The target was the dATP/dGTP diphosphohydrolase N-terminal domain-containing protein.

Target sequence: MNNVDETLRQRGLRYGSYSDVSELTVELFGAISEKMEGRQEFEPYHIEALHMICNKIARAVCGDPMYADNWHDIAGYAKLVENEIEAAKV

Starting nanobody (numbered sequentially, as is the target): DVQLVESGGGLVQPGGSLRLSCAYSGSSGIILEVDWYRQAPGKERELVAGIDLPRAPLADSTNYADSVKGRFTISRDSAKNTVYLQMNSLKPEDTAVYYCNALVFLRAKLYYYWGQGTQVTVSS

Folding the sequences together gives this model.
């Protein structure tokens, strides 16, 4: 294992490996998506934000749960959806 | 249906650079992310880099396999419906067919679409 490979492996410990994160993201969002069928209409910003939130959950679970940026990003995506909803009330 | 067309592959010397393009088209669903995979001879297809494609003001999110971090950069140009993979400091181990893949949400279901692949060969 060379120096570059070790550095990249250490970053994987923080965020989780790409394969693990990708797999969990699809599992999480897939379960959410299945519950949408035949129910209510969602706007694209709902769908996109939910997918990105699942990605950040997956990073927190597969990597370092104490890495605050993953949790910060979840809050940010949720806030963006709230802003879109408030704008639609006008 | 979503269609994906890869381009930009070729023969390059070790230490060289290439930029791959994945042009996506079609009107079905929401393209949630585009991922690059590669498959070297005799090996399983593996994830290389991925980018989520939310609309503004949501920010992009990217991920990279450990073996390419710091050398490869994924990006997009939404006006051209294209995702790019900038590959720098190429090594013989990067030799593979590179495929782009889109995850699409349509009618509460998820679909994967694949391109045909583009060959990258890193050799003297």

All structures and effects on binding described here were computed predictions, not measurements.

In round 1, the nanobody was mutated from P to E at position 54 in CDR2, which was predicted to weaken binding severely. P54 had rested against target M52, whereas the variant could not be placed reliably. Glutamate may have been a poor partner for this nonpolar side chain, and it also lacked proline's restraint on the loop.

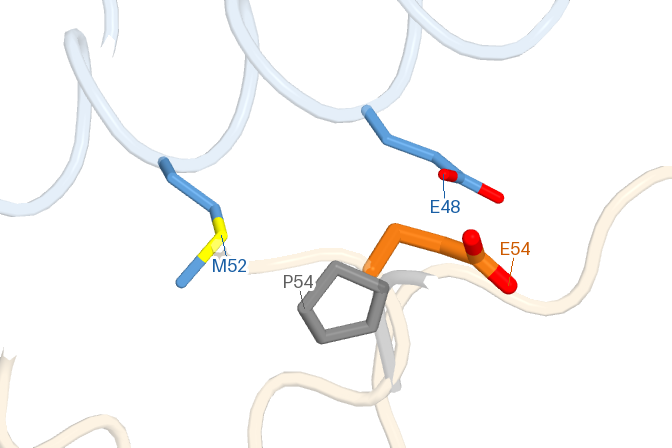
P to E at position 54, overlaid on the earlier pose near target E48 and M52, with the old side chain gray, the new one orange and target residues blue. Only one of the repeated predictions is pictured each time, with dashes for its possible hydrogen bonds; the description keeps to bonds found in a majority of the models.

Round 2 changed F to H at position 105 in CDR3 and was predicted to be strongly deleterious. The phenylalanine had lain against target F29, S33, M36 and I47, a largely hydrophobic patch. No dependable arrangement emerged with histidine, whose smaller, polar ring was probably ill suited to that surface.

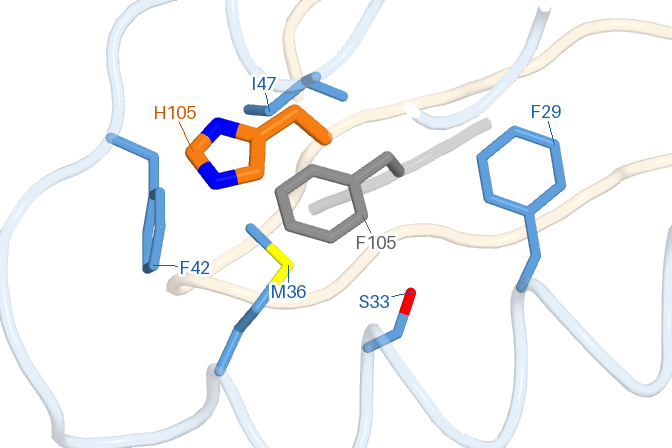
F to H at position 105, with target F29, S33, M36, F42 and I47.

F to V at position 105, in round 3, underperformed the current lead in silico by a wide margin. Valine preserved the nonpolar character, yet the binding mode was uncertain. Together with the histidine result, this suggested that the patch needed both hydrophobicity and the reach of a large side chain.

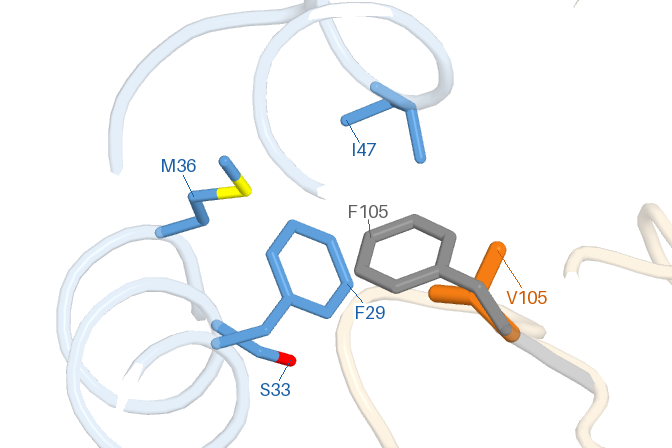
F to V at position 105, overlaid on the earlier pose with target F29, S33, M36 and I47.

Round 4 combined P to A at position 54, R to K at position 55 and F to L at position 105, and was expected to reduce affinity greatly. Besides the P54 and F105 contacts, the lead had held target E48 through R55, by a salt bridge, a backbone hydrogen bond and close packing. The variant had no well-defined pose, and the loss could not be assigned to one mutation.

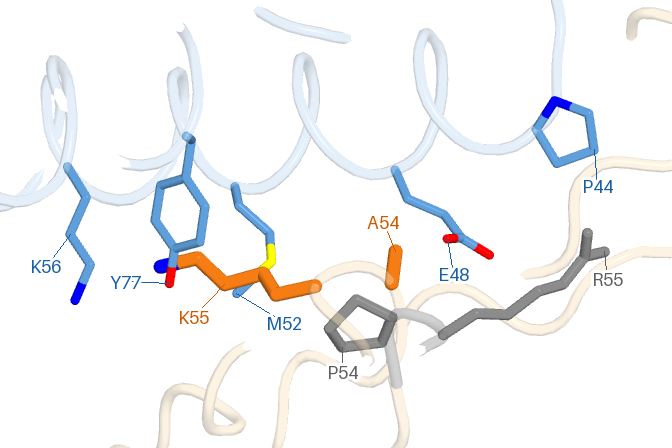
R to K at position 55 and P to A at position 54, overlaid on the earlier pose with target P44, E48, M52, K56 and Y77.

In round 5, G to A at position 50 in CDR2 was predicted to destabilize the complex. The G50 backbone had formed a hydrogen bond with target Y18, and the alanine variant's placement was doubtful. Even a methyl group may have crowded this close approach.

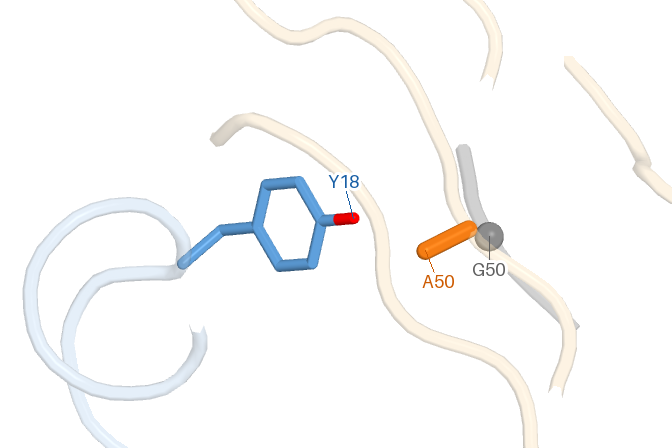
G to A at position 50, with target Y18.

P to L at position 57 in CDR2, tested in round 6, outperformed the current lead in silico. The proline had contacted target L80, while the leucine lay against target Y77. A longer, more flexible nonpolar residue may have fitted this helix better, although the contacts did not fully explain the gain: the salt bridge from R55 to target E48 and the backbone hydrogen bond from A108 to target S33 both disappeared. This variant became the current lead.

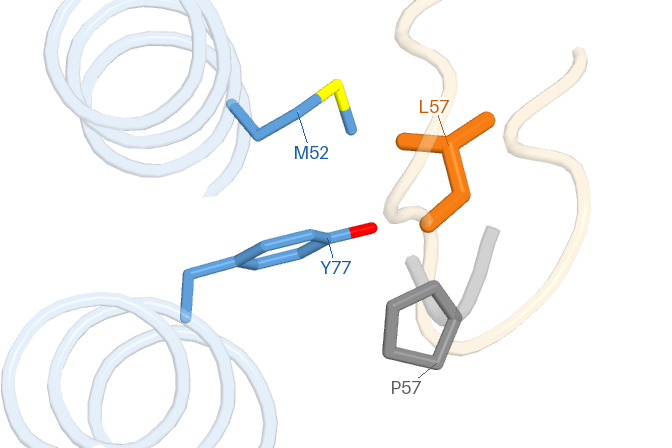
P to L at position 57, with the old binder overlaid on the new pose near target M52 and Y77.

Round 7 introduced L to I at position 32 in CDR1, which was predicted to weaken binding sharply. L32 had sat against the rings of target F29 and H51, but the variant's position remained unresolved. As the two residues are isomers, shape was the likely cause, with isoleucine branching closer to the backbone.

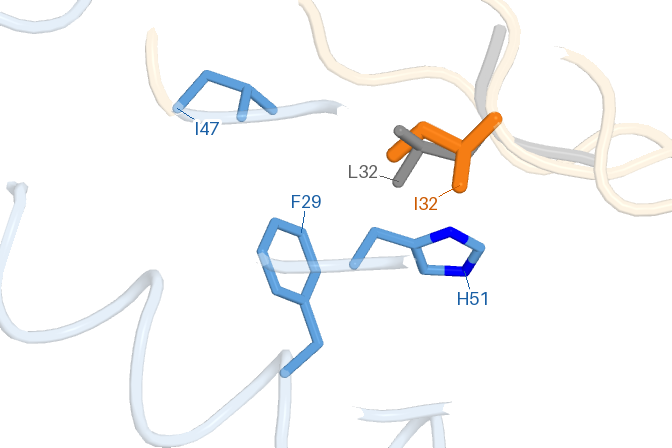
L to I at position 32, overlaid on the earlier pose with target F29, I47 and H51.

D to A at position 35 in CDR1 was predicted to be deleterious in round 8. The aspartate had hydrogen-bonded to target Y18, which alanine only grazed. The backbone bond from nanobody A49 to that tyrosine was also lost, although N63 gained a hydrogen bond to target R59. The carboxylate probably helped to seat Y18 against the nanobody.

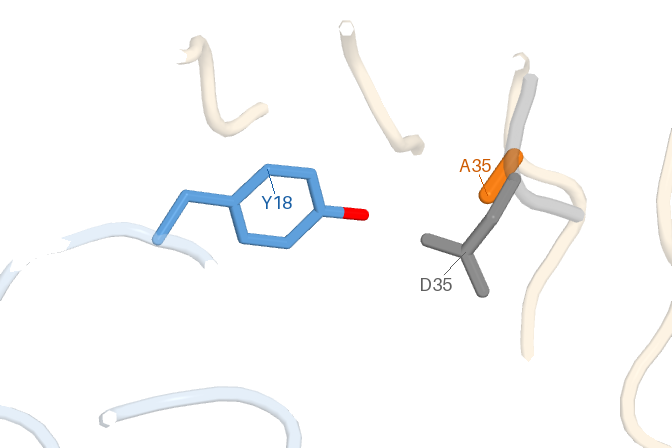
D to A at position 35, with target Y18.

Round 9 brought together D to G at position 35, L to V at position 58 and F to V at position 105, and the variant fell far behind the current lead in silico. It removed the group that bonded to target Y18 and shortened both L58, which had met target Y77 and L80, and F105. No credible complex was obtained. The valine at 105 had been damaging alone, so little could be learned about the other two mutations.

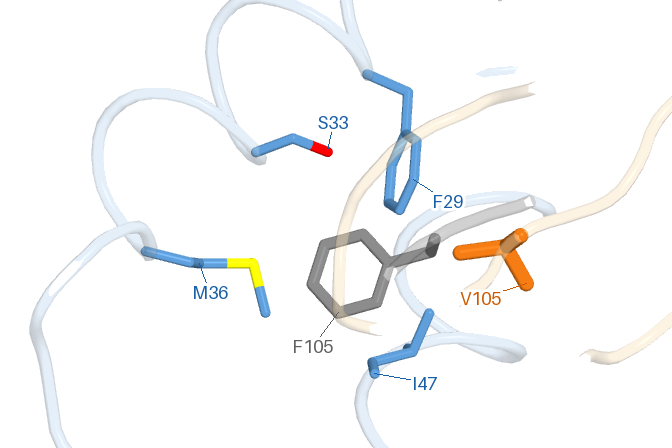
F to V at position 105, with target F29, S33, M36 and I47.

In round 10, I to L at position 30, P to G at position 54 and L to Q at position 58 were together predicted to destabilize the complex severely. In the lead, I30 had contacted target P44, I47 and E48; P54, target E48 and M52; and L58, target Y77 and L80. The variant lacked a reliable pose. Altered shape, greater loop flexibility and added polarity could each have contributed.

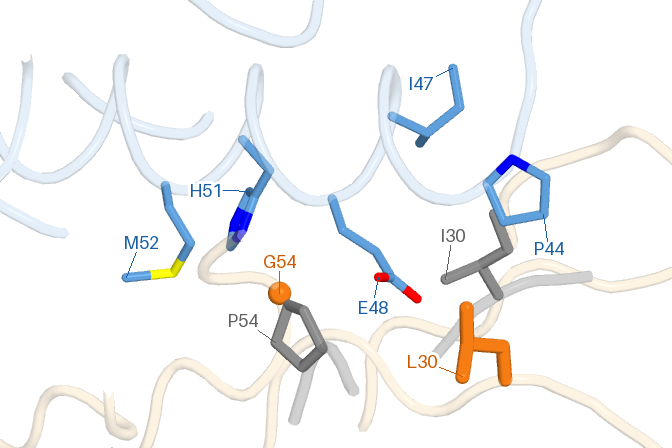
I to L at position 30 and P to G at position 54, overlaid on the earlier pose with target P44, I47, E48, H51 and M52.

R to G at position 55, in round 11, was expected to reduce affinity substantially. By then R55 only skimmed target E48, as did the glycine, so direct contacts did not explain the effect. Backbone hydrogen bonds from nanobody A49 to target Y18 and from T62 to target R59 were lost, while N63 gained a bond to R59. Glycine may have loosened CDR2 and disturbed the flanking segments.

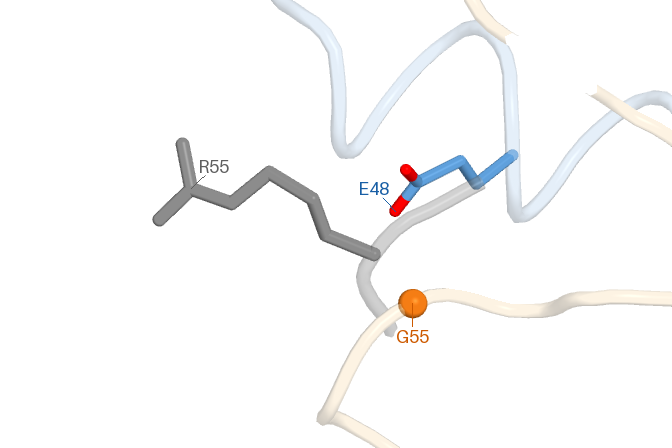
R to G at position 55, with target E48.

Round 12 tested G to F at position 50 and was predicted to be highly deleterious. The glycine's backbone bond to target Y18 gave way to an indeterminate binding mode. The penalty exceeded that of alanine, consistent with a site that had little room for any side chain.

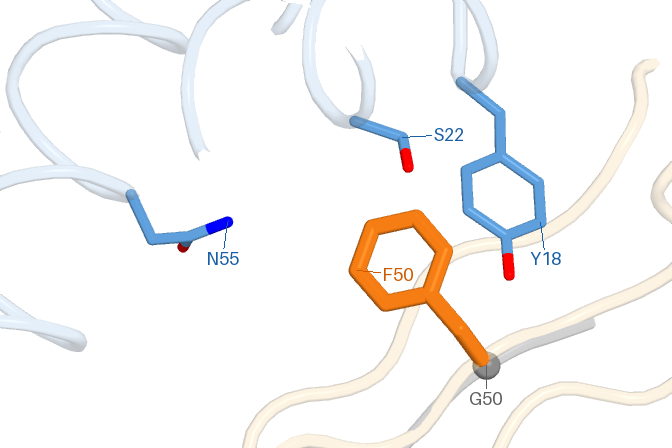
G to F at position 50, overlaid on the earlier pose with target Y18, S22 and N55.

With L to S at position 110 in CDR3, round 13 underperformed markedly in silico. L110 had leaned on target F29, a ring also contacted by nanobody L32 and F105. The serine variant could not be docked with confidence, plausibly because a small polar residue left this hydrophobic cluster incomplete.

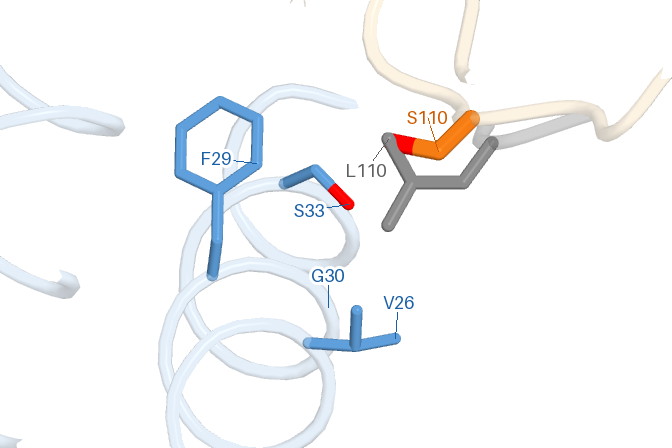
L to S at position 110, overlaid on the earlier pose with target V26, F29, G30 and S33.

In round 14, A to H at position 59 in CDR2 was predicted to strengthen binding. Alanine had made marginal contact with target Y77, and histidine made similarly slight contact with target D69, while the backbone hydrogen bond from A108 to target S33 returned. Histidine can donate hydrogen bonds to acidic residues, but its contacts here were too sparse to account for the gain. The mutation was carried forward alongside L57.

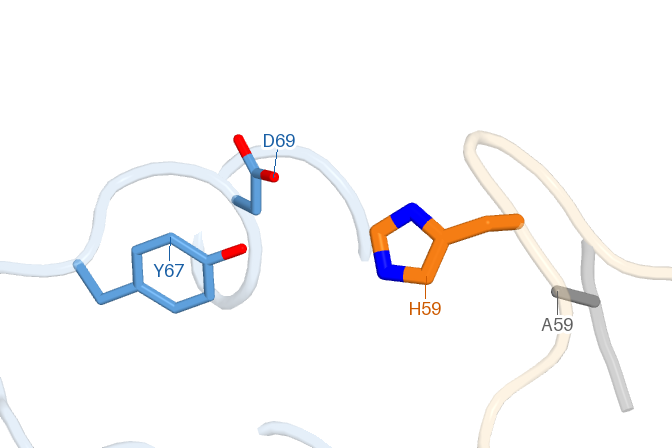
A to H at position 59, with target Y67 and D69.

Y to N at position 112 in CDR3, in round 15, was predicted to be neutral. The tyrosine had scarcely reached target V26, whereas asparagine hydrogen-bonded to target Q10 and the T7 backbone and lay against R11. Nanobody E33 and E44 gained salt bridges to target R11 and R14, respectively, and nanobody Y37 bonded to the R11 backbone. However, R55 lost its backbone bond to target Y77, and L57 left target D73 and G76. These changes may have offset one another, and the current lead was retained.

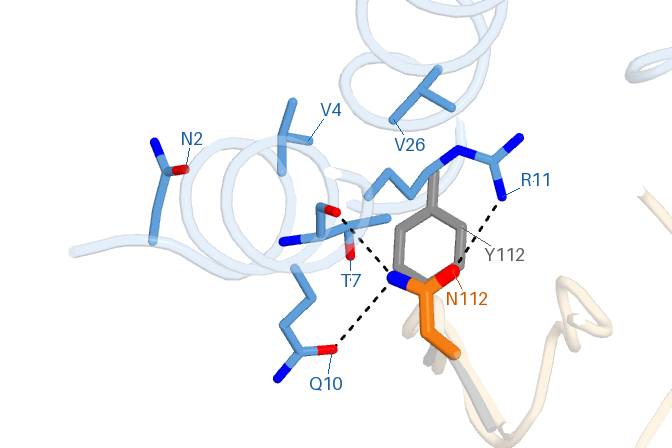
Y to N at position 112, with target N2, V4, T7, Q10, R11 and V26.

Round 16 combined R to F at position 55, L to Q at position 110 and Y to I at position 111, which was predicted to weaken binding greatly. In the lead, R55 had bonded to target Y77 through a backbone hydrogen bond and contacted target L80, L110 had covered target F29, and Y111 had no persistent partner. The variant's orientation was uncertain. A polar residue at 110 was a plausible cause, given the serine result, but was not isolated.

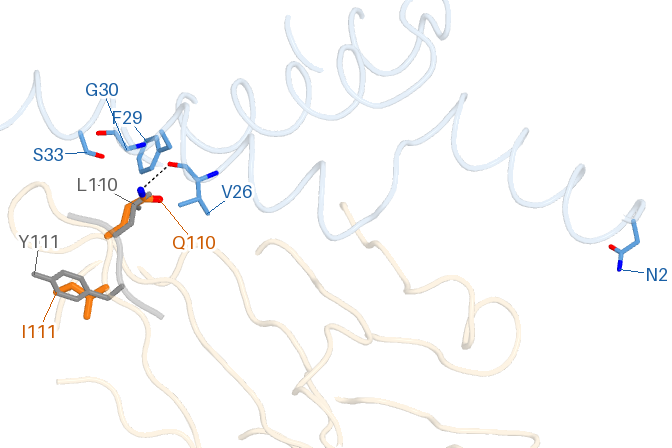
L to Q at position 110 and Y to I at position 111, with target N2, V26, F29, G30 and S33.

In round 17, D to P at position 52, R to Y at position 55 and L to P at position 57 were jointly expected to enhance affinity. P52 kept the aspartate's contact with target M52 while removing a charge beside it. Y55 exchanged the arginine's partners, target Y77 and L80, for packing against target Y45, a backbone hydrogen bond with E48 and a hydrogen bond to E84.

The restored P57 only brushed target Y77, where leucine had spanned D73, G76, Y77 and L80. Nanobody L58 took over the first three and gained a backbone bond to Y77, while leaving target H72. P54 lost contact with target E48, and S61 lost a hydrogen bond to target R59. The two prolines may have stiffened CDR2 in a favorable shape, although no single mutation could be credited. This variant, which retained H59, became the current lead.

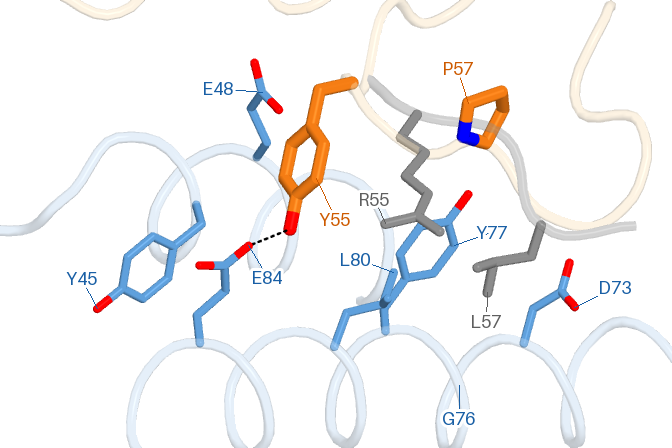
R to Y at position 55 and L to P at position 57, with target Y45, E48, D73, G76, Y77, L80 and E84.

A to L at position 108 in CDR3 underperformed the current lead in silico in round 18. Leucine kept the contacts with target M36 and E37 but lost alanine's backbone hydrogen bond to target S33. Nanobody L32, Y55 and F105 also parted from target F29, Y45 and M36, respectively. The extra bulk probably held the loop away from the helix.

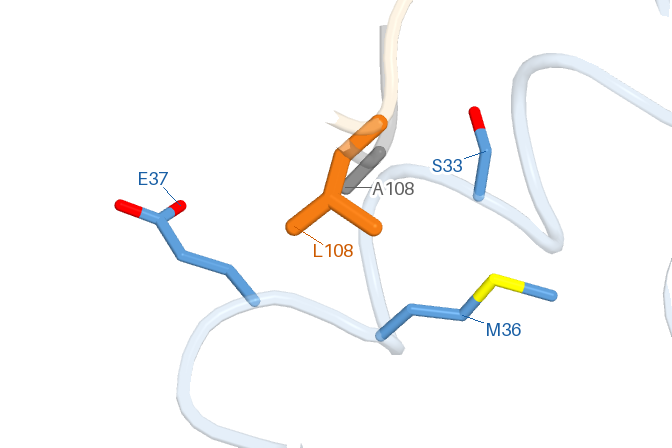
A to L at position 108, with target S33, M36 and E37.

Round 19 changed L to Y at position 58 and was predicted to destabilize the complex considerably. Tyrosine still met target D73 and G76 and added H72, but lost both the packing and the backbone bond with Y77. Nanobody Y55 lost its interactions with target Y45, E48 and E84. New contacts from P54, P57 and H59 to target E48, L80 and D69, respectively, did not compensate. The larger ring appeared to displace CDR2.

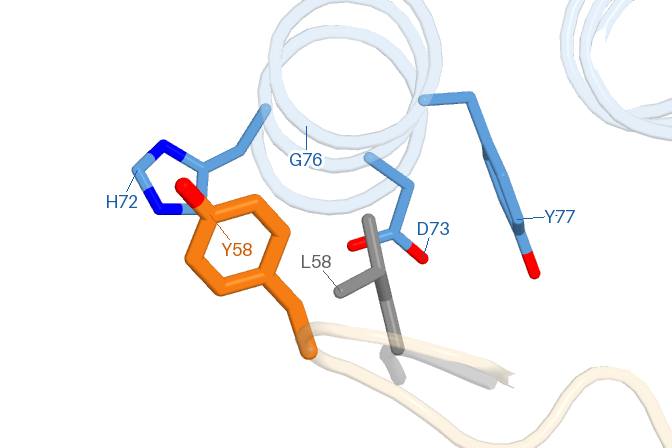
L to Y at position 58, with target H72, D73, G76 and Y77.

The best design overall was that of round 17, which far outperformed the starting nanobody in silico and had a confidently predicted interface. It differed from the start by D to P at position 52, R to Y at position 55 and A to H at position 59.

Final sequence: DVQLVESGGGLVQPGGSLRLSCAYSGSSGIILEVDWYRQAPGKERELVAGIPLPYAPLHDSTNYADSVKGRFTISRDSAKNTVYLQMNSLKPEDTAVYYCNALVFLRAKLYYYWGQGTQVTVSS

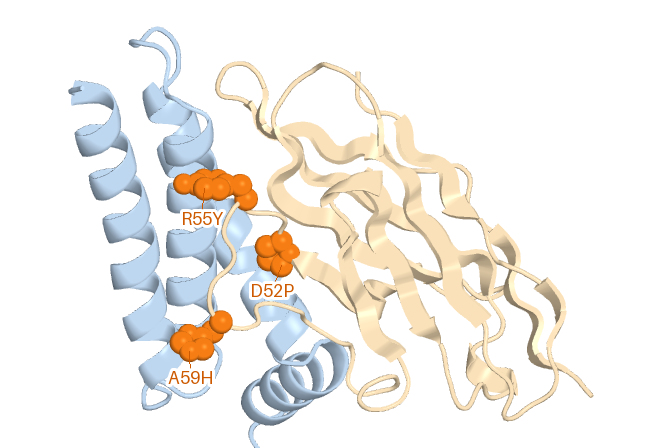
The whole final complex, with the target pale blue, the nanobody pale orange and side chains that differed from the start as orange spheres.

Overall, the predictions favored well-fitted hydrophobic side chains on the target patch formed by F29, M36 and I47: phenylalanine at nanobody position 105 and leucines at 32 and 110, with I30 nearby and a small alanine at 108 permitting the backbone bond to target S33. At target Y18, they favored a hydrogen-bonding aspartate at nanobody position 35 and glycine at 50, accompanied by framework residues L47, A49 and N63.

In CDR2, the favored combination placed P52 and P54 against target M52, Y55 among target Y45, E48 and E84, and L58 along target D73, G76 and Y77. Nanobody H59 lay against target D69, H72 and D73 and hydrogen-bonded to D73, while S61 and N63 bonded to target K56 and R59. The better residue at 57 appeared to depend on its neighbors. The predictions argued against polar, shortened or differently branched residues around target F29, loss of the carboxylate at nanobody position 35, glutamate at 54, glycine at 55, and added bulk at 50, 58 or 108.